# Fitting a helical minibinder to a sugar epimerase-like protein

The surface this binder covers is a stretch of β-strands bordered by loops, rich in nonpolar side chains and dotted with charges. It belongs to a dTDP-4-dehydrorhamnose 3,5-epimerase-like protein from Pseudomonadota. Every structure and effect described here is computed, not measured.

Target sequence: MVWRNSYLPTERFAYQVPQYADPRGVFVEMLKTPDCGQFSCFTAHPGITRGGHYHHTKTEKFLVIKGQALFRFRHLLTDERVELRTSGDKPQVVDTIPGWAHDITNVGTDEMVVVLWANEVFDREKPDTVGCGV

Starting binder, 67 residues: SRERELRRYRNQRRSARAFAAFLEDIIRRKRRGEVSSEAERIASLEALRLFLRDMQRFIEELDRILQ

Predicted starting complex, target first:
């Protein structure tokens, strides 16, 4: 991603963003500032599940831009379960709700690409992401 | 406290407004063929417009909470 500013030298028109790769796929932090929250993109190979956590107050919005996804939710108090399918061909914004554990699985045969926005940046001193099975 | 809760809502609104402006910029650049990342290239204009509209609705709700 390139931040454009009318006063930037030309050699600063592009910058490298943090990237994290592992057997599940790649996660890229595209924009991360206190003012804008955190905008990220991740991929997942067929059959891979990402997530498996909940938040106390953080809001996340997911958009699958390529592939076939199954979102799963479990209410932490009532144990109610919800499933939702979405795809790059039929895009939907999926909100995560505090108090529900959630994950996302690539149920297609090709790489799944997902973008997400979080209203807060990750704070190592006050994390709001708790690992939890769905 | 109520004061901490209001500060959180104000921070959310600020972040959401900044992200909505960022989405508007992506949409404008994509219409001109000027994408800056693979994710921007892959995302359809339909998907990006949906995201923007959702952010706008979110901002409207925060406005109601904070009035």
């Amino acid at each position: 991603m390139v931040w454009r500013n009318s006063y930037l030298p030309t050699e600063r028109f592009a910058y490298q963003v943090p990237q994290y790769a592992d057997p599940r796929g790649v996660f890229v932090e595209m924009l991360k500032t206190p003012d804008c929250g955190q905008f990220s993109c991740f991929t997942a190979h067929p059959g891979i599940t990402r997530g498996g956590h909940y938040h106390h107050t953080k809001t996340e919005k997911f958009l699958v831009i390529k592939g076939q996804a199954l979102f799963r939710f479990r209410h932490l108090l009532t144990d109610e379960r919800v499933e939702l399918r979405t795809s790059g061909d039929k895009p939907q914004v999926v909100d995560t709700i505090p108090g529900w554990a959630h994950d996302i699985t690539n149920v297609g045969t090709d790489e799944m690409v997902v973008v997400l926005w979080a209203n807060e940046v990750f704070d190592r001193e006050k994390p709001d992401t708790v690992g939890c099975g769905v | 406290s109520r004061e901490r809760e209001l500060r959180r809502y104000r921070n959310q609104r600020r972040s959401a407004r900044a992200f909505a402006a960022f989405l508007e910029d992506i949409i404008r650049r994509k219409r001109r063929g000027e994408v800056s990342s693979e994710a921007e290239r892959i995302a359809s204009l339909e998907a990006l417009r949906l995201f923007l509209r959702d952010m706008q609705r979110f901002i409207e709700e925060l406005d109601r909470i904070l009035q």

Binder helix 1 lies along target D35, C36, F39, W117 and N119. Helix 2 meets target M30, C41 and I65, and helix 3 crosses target K61, L63, P91 and V93. Mutations are always in the binder. Each variant is built on and compared with the incumbent, the best design so far, which at first is the starting binder.

## Helix 3 and the strands beneath it

Problem. D54->Y and F58->Y come together. Binder D54 forms a salt bridge with target K61, touches V93 and sits near the like-charged D95, while binder F58 rests against target K61 and W117. Would one expect this variant to bind less well?

Solution. Yes, far weaker binding is expected, and no reliable placement emerges. Losing the salt bridge is a plausible cause, though either tyrosine could be responsible.

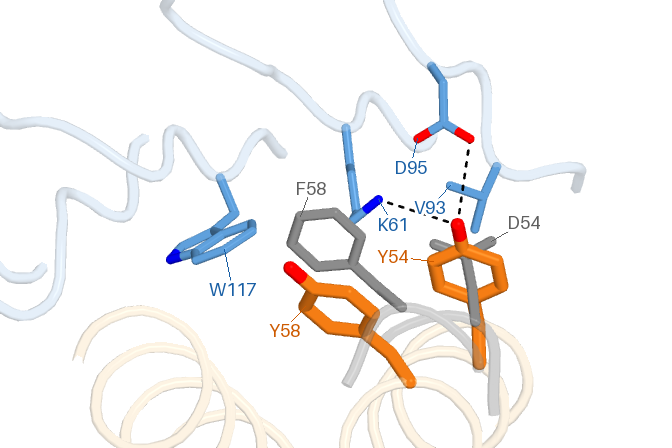
D54->Y and F58->Y near target K61, V93, D95 and W117, with old side chains gray, new ones orange and target residues blue. These views use one predicted model apiece and draw its polar contacts as dashes; the description keeps to bonds found in a majority of the models.

Problem. Binder E46 only grazes target P91. How does the E46->K variant compare with the incumbent?

Solution. It is predicted to bind far more weakly, with its position uncertain. So slight a contact does not explain this, although the charge reversal may matter over a longer range.

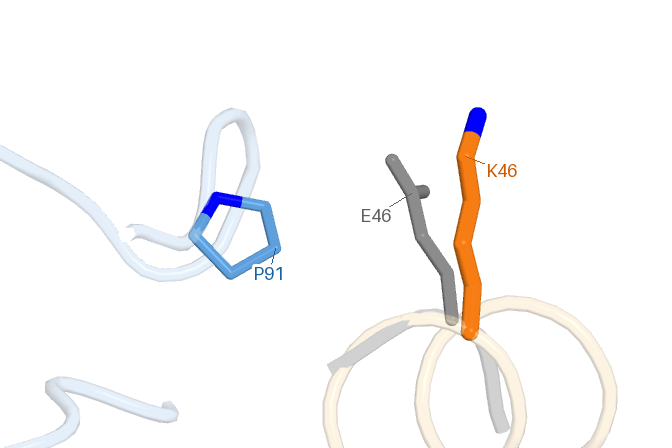
E46->K beside target P91, with the variant laid onto the incumbent's pose.

Problem. Binder F51 lies against target K61, L63 and V93. Which way does binding move with F51->L?

Solution. Steeply downward in the prediction, which no longer settles on a complex. Leucine is also nonpolar, but it probably cannot cover this patch as a broad, flat ring does.

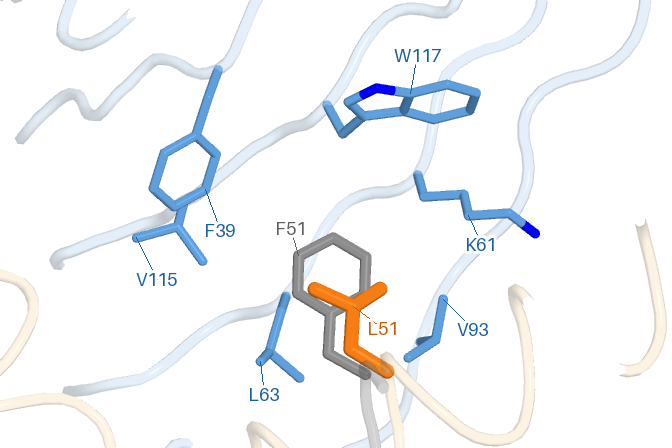
F51->L among target F39, K61, L63, V93, V115 and W117.

Problem. Binder A16 touches target W117, and binder D54 pairs with target K61. Weaker or stronger with A16->Q and D54->N?

Solution. Much weaker, as modelled, with no dependable arrangement. Asparagine keeps the shape of aspartate but drops its charge, while glutamine may crowd W117. Either could do the damage.

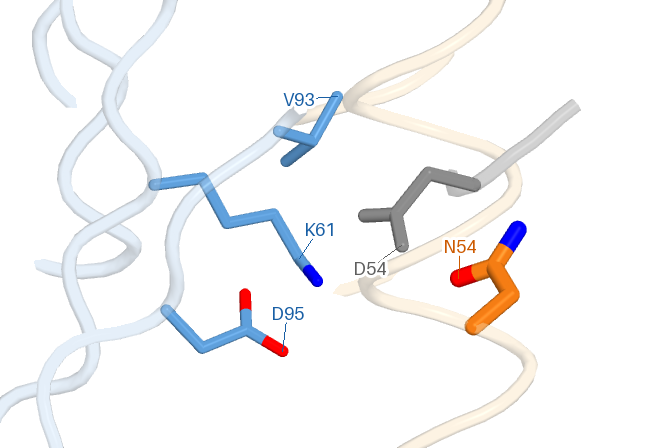
D54->N near target K61, V93 and D95, with the variant laid onto the incumbent's pose.

## The loop at target D35 and the helix 2 side

Problem. Binder S15 touches target C36 and hydrogen-bonds to the backbone of D35, including a backbone-to-backbone bond. Will the target be held less tightly after S15->A?

Solution. Yes, far less tightly by prediction, and the docking becomes uncertain. The hydroxyl may help hold this particular pose, though that does not make serine the only workable residue.

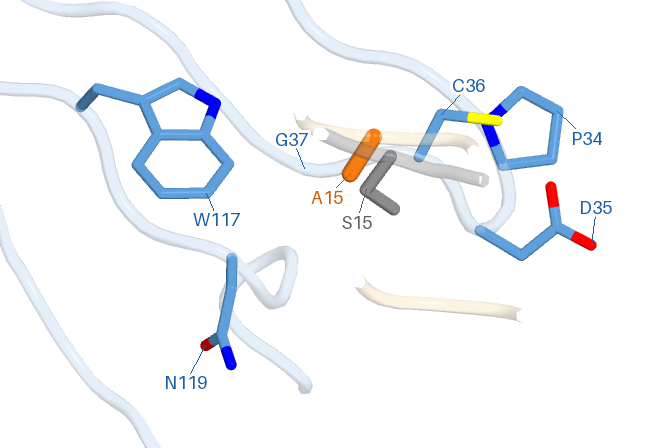
S15->A beside target P34, D35, C36 and G37.

Problem. Binder A39 touches target M30 and C41, and binder A47 touches target P91. Should we anticipate poorer binding from A39->I with A47->R?

Solution. Yes, weaker binding is anticipated, in a different pose. I39 now meets target T78. R47 forms a salt bridge with target D79 and a hydrogen bond to the L76 backbone, but lies near the positive R74. The added bulk at one or both positions may not fit the original site.

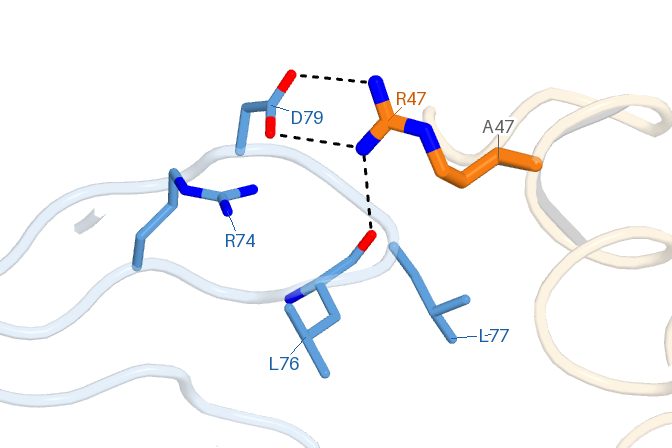
A47->R near target R74, L76 and D79, with the old binder laid onto the new pose.

Problem. Binder S37, in a loop, brushes target M30, and binder F51 covers target K61, L63 and V93. How does S37->M with F51->V fare?

Solution. Its computed binding is much weaker, and no clear binding mode appears. Valine is smaller even than leucine, so losing the ring could suffice. The methionine's effect cannot be separated out.

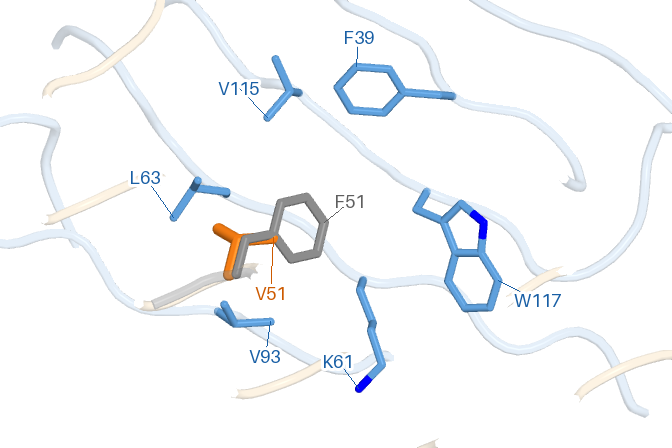
F51->V among target K61, L63, V93 and V115, with the variant laid onto the incumbent's pose.

## Around target N119, W117 and K61

Problem. Binder S15 bonds to the target D35 backbone, and binder F58 leans on target K61 and W117. In which direction do S15->K and F58->Q take binding?

Solution. Predicted binding stays about level, and the incumbent remains. The pose shifts: K15 hydrogen-bonds to the target N119 backbone, and Q58 to target K61. Binder Q12 loses its contact with N119, and binder A16 its contact with W117. The new bonds perhaps offset the losses, an option that alanine's side chain lacks at position 15.

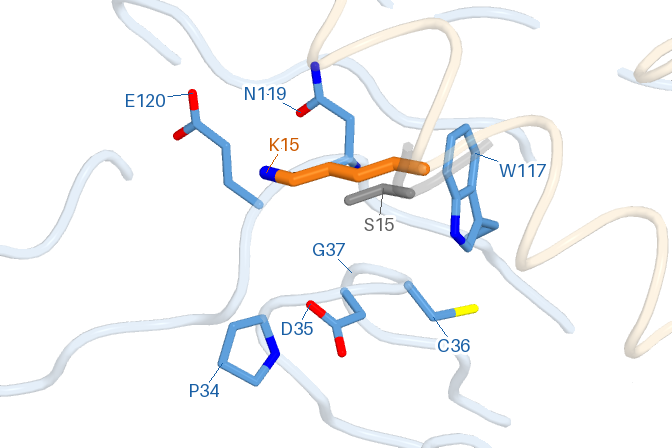
S15->K near target D35, C36, W117 and N119.

Problem. Binder E46 skims target P91, and binder D54 pairs with target K61. Is binding stronger or weaker with E46->M and D54->I?

Solution. Far weaker in the model, which cannot place the binder with confidence. Two negative charges vanish together. Every replacement of D54 accompanies a large loss, suggesting that the salt bridge matters, but none is tested alone.

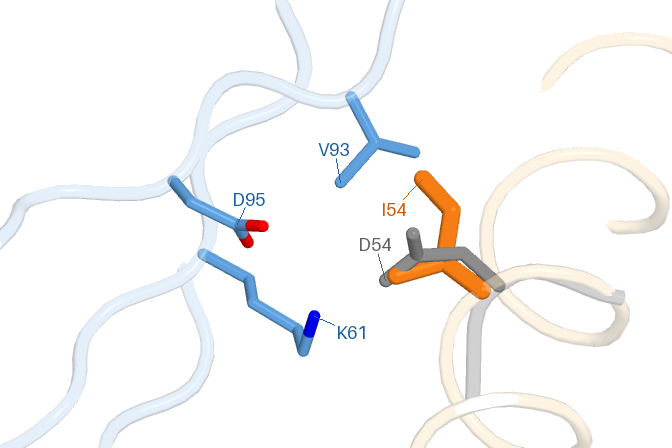
D54->I near target K61, V93 and D95, with the variant laid onto the incumbent's pose.

Problem. Binder Q12 rests against target N119, and binder A39 against target M30 and C41. Do Q12->R and A39->P loosen the hold?

Solution. Yes, a looser hold is predicted, in another pose. R12 makes salt bridges with target E120 and D123 and bonds to the V121 backbone, while P39 just reaches target T78. The acidic residues may draw arginine away, or proline may distort helix 2. New salt bridges need not make a better interface.

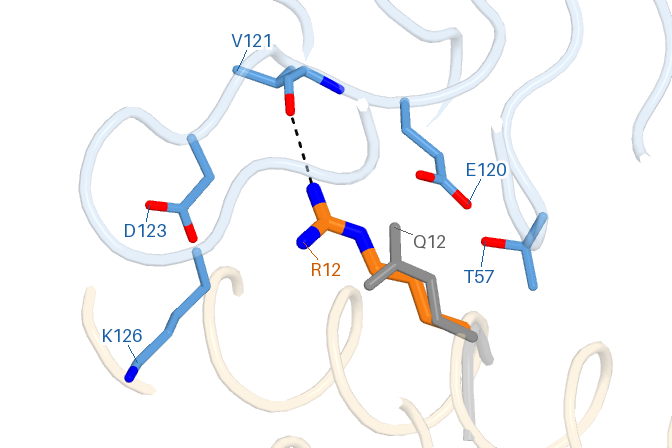
Q12->R near target E120, V121 and D123, with the old binder laid onto the new pose.

## The nonpolar contacts and their rim

Problem. Binder F19 contacts target C36, F39 and W117, and binder F22 contacts target L31 and F39. Would one expect F19->W with F22->W to bind less well?

Solution. Yes, weaker binding is expected, and the binder sits differently. W19 lies against target P98 and G99, and W22 has no lasting partner. At least one of the larger rings probably overfills its original place.

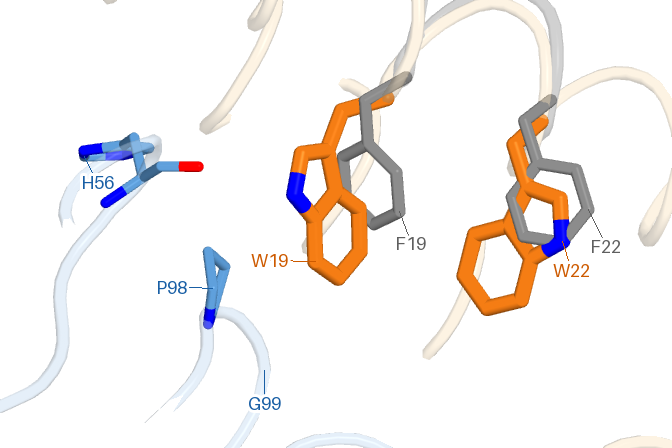
F19->W and F22->W with target H56, P98 and G99, the old binder laid onto the new pose.

Problem. Binder L50 sits against target P91. How does the L50->F variant bind?

Solution. Far more weakly, according to the prediction, and without a trustworthy pose. A rigid ring may be too bulky here, even though phenylalanine suits the neighbouring position 51.

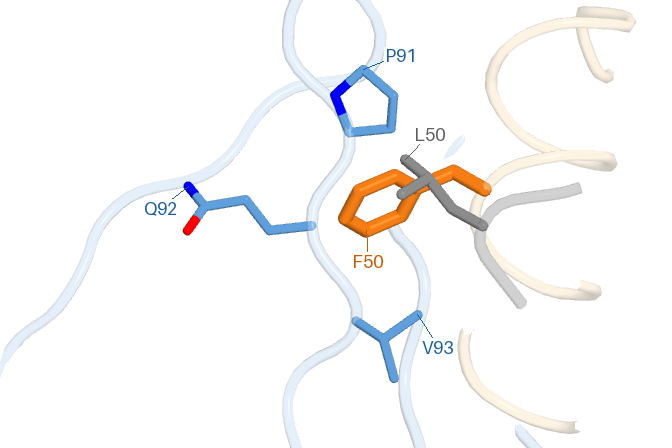
L50->F beside target P91, Q92 and V93.

Problem. Binder I42 contacts target I65 and K66, and binder F51 contacts target K61, L63 and V93. Where does binding go with I42->L and F51->Q?

Solution. Sharply down, as computed, with the placement unresolved. A polar amide is likely a poor substitute for the ring, in keeping with the other replacements of F51. The share due to L42 is unknown.

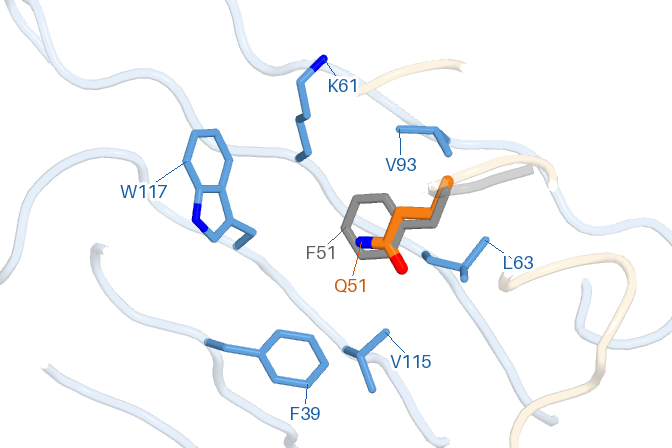
F51->Q among target K61, L63, V93 and V115, with the variant laid onto the incumbent's pose.

Problem. Binder R14 lightly touches target D35, and binder A43, in a loop, lies against target I65. Weaker or stronger with R14->Y and A43->K?

Solution. Predicted binding is much weaker, and no convincing complex forms. Tyrosine removes a positive charge near D35, and lysine puts a long, charged chain against nonpolar I65. Either might be costly.

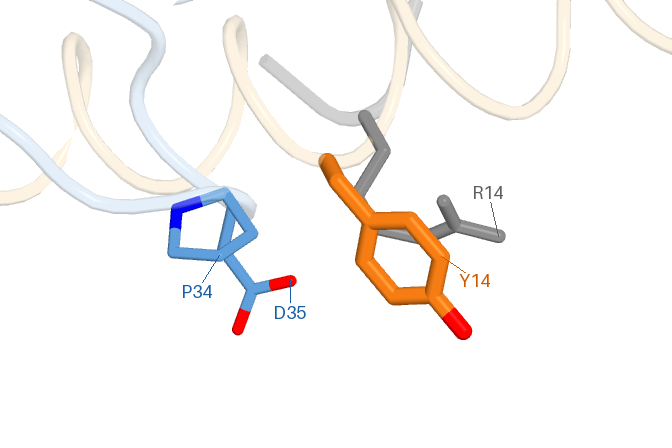
R14->Y near target P34 and D35, with the variant laid onto the incumbent's pose.

## Helix 1 and the edges of the site

Problem. Binder D25, in helix 1, makes no consistent contact with the target. Is the target bound less tightly after D25->S?

Solution. No, tighter binding is predicted, and this variant becomes the incumbent. S25 has no stable target partner either, so the contacts do not explain the gain.

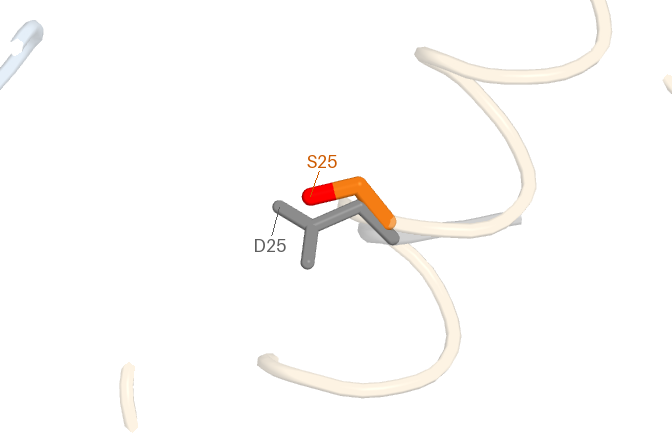
D25->S, with no target residue close enough to be drawn.

Problem. In the new incumbent, binder Q12 grazes target T59 and N119, and binder A39 touches target M30 and C41. Should we anticipate weaker binding from Q12->E with A39->V?

Solution. No, better binding is anticipated, and both mutations are carried forward. E12 hydrogen-bonds to target T59 and N119, and V39 keeps the contacts with M30 and C41. Carboxylate is a good hydrogen-bond acceptor, and valine may fill the space without the extra length of isoleucine or the backbone constraint of proline. Neither mutation can claim the gain alone.

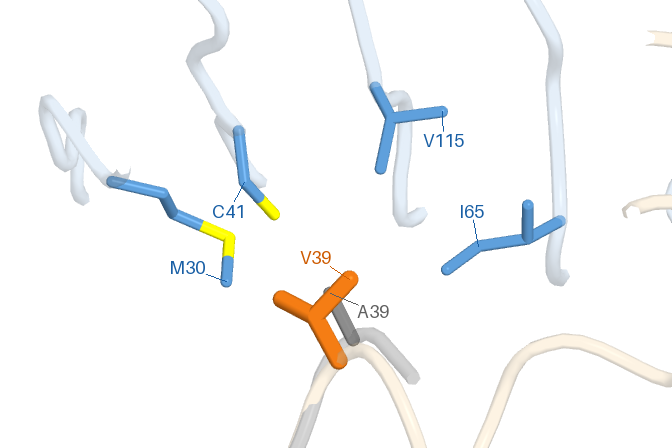
A39->V among target M30, C41, I65 and V115.

Problem. Binder A18 touches target D35 and C36, and binder L50 touches target P91. How does A18->G with L50->I compare?

Solution. It is modelled as binding more tightly and takes over as the incumbent. G18 only skims D35 and C36, I50 stays against P91, and binder R14 now presses against target D35. Glycine may let helix 1 settle closer, or isoleucine may fit P91 more neatly, without the bulk of phenylalanine. The two effects are not separated.

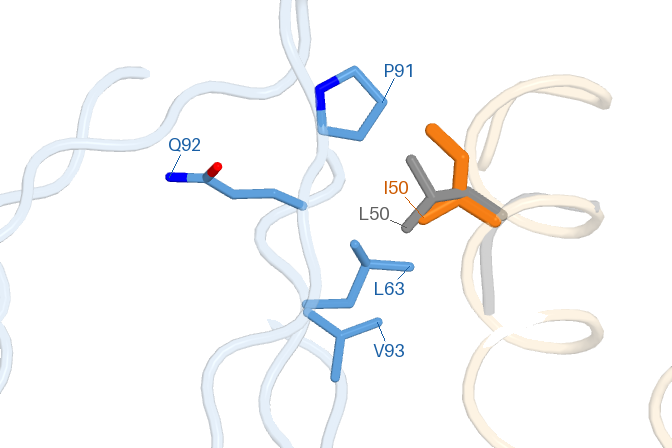
L50->I near target L63, P91, Q92 and V93.

Problem. Binder I42 lies against target I65. Which way does I42->R move binding?

Solution. Far downward by prediction, so the incumbent stays. R42 makes only glancing contact with target I65, K66 and V113, and binder R14 loses its contact with target D35. Arginine probably gives up a snug nonpolar fit while bringing positive charge toward K66.

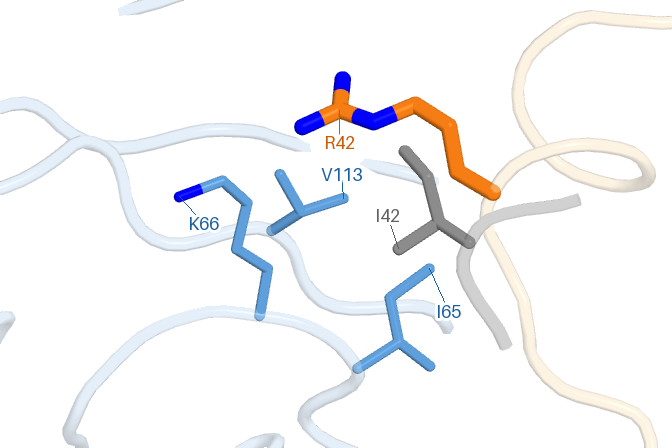
I42->R near target I65, K66 and V113.

## What this surface asks of a binder

The best design carries Q12->E, A18->G, D25->S, A39->V and L50->I. It is predicted to bind far better than the starting binder, with a confidently modelled interface.

Final binder: SRERELRRYRNERRSARGFAAFLESIIRRKRRGEVSSEVERIASLEALRIFLRDMQRFIEELDRILQ

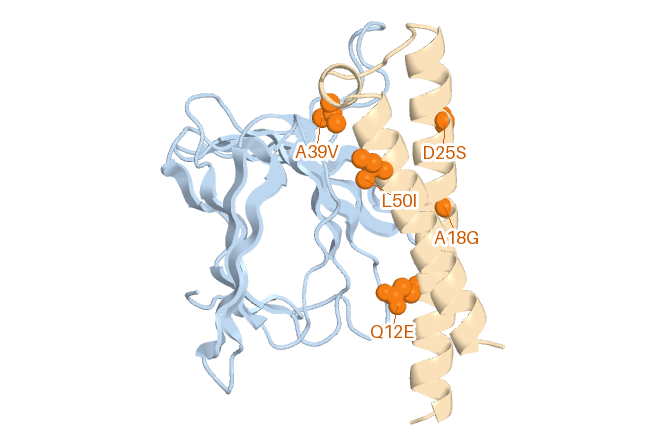
The final complex, target pale blue and binder pale orange, with side chains that differ from the start as orange spheres.

The predictions favor a nonpolar centre with closely fitted side chains. The clearest cases are phenylalanine at binder position 51, over target K61, L63, V93 and V115, and isoleucine at 42, against target I65. Binder F19 and F22 cover target F39, with F19 also reaching W117 and F22 reaching L31. Binder A16, M55 and F58 add to the contact with W117. Modest aliphatic residues suit the edges: V39 against target M30 and C41, A43 against I65, and A47 and I50 against P91.

Around this centre, the favored design uses binder E12 to hydrogen-bond with target T59, R14 to pair with target D35, and D54 to pair with target K61. Evidence for these comes from contacts and paired mutations, so it is less direct. The design also keeps S15 beside target C36, along with G18 and the unexplained S25.

The predictions argue against shrinking F51, a phenylalanine at 50, arginine at 42, lysine at 46 and alanine at 15. Less conclusively, they disfavor removing the charge of D54, placing tryptophans at both 19 and 22, and putting long, charged side chains in place of the alanines at 43 and 47.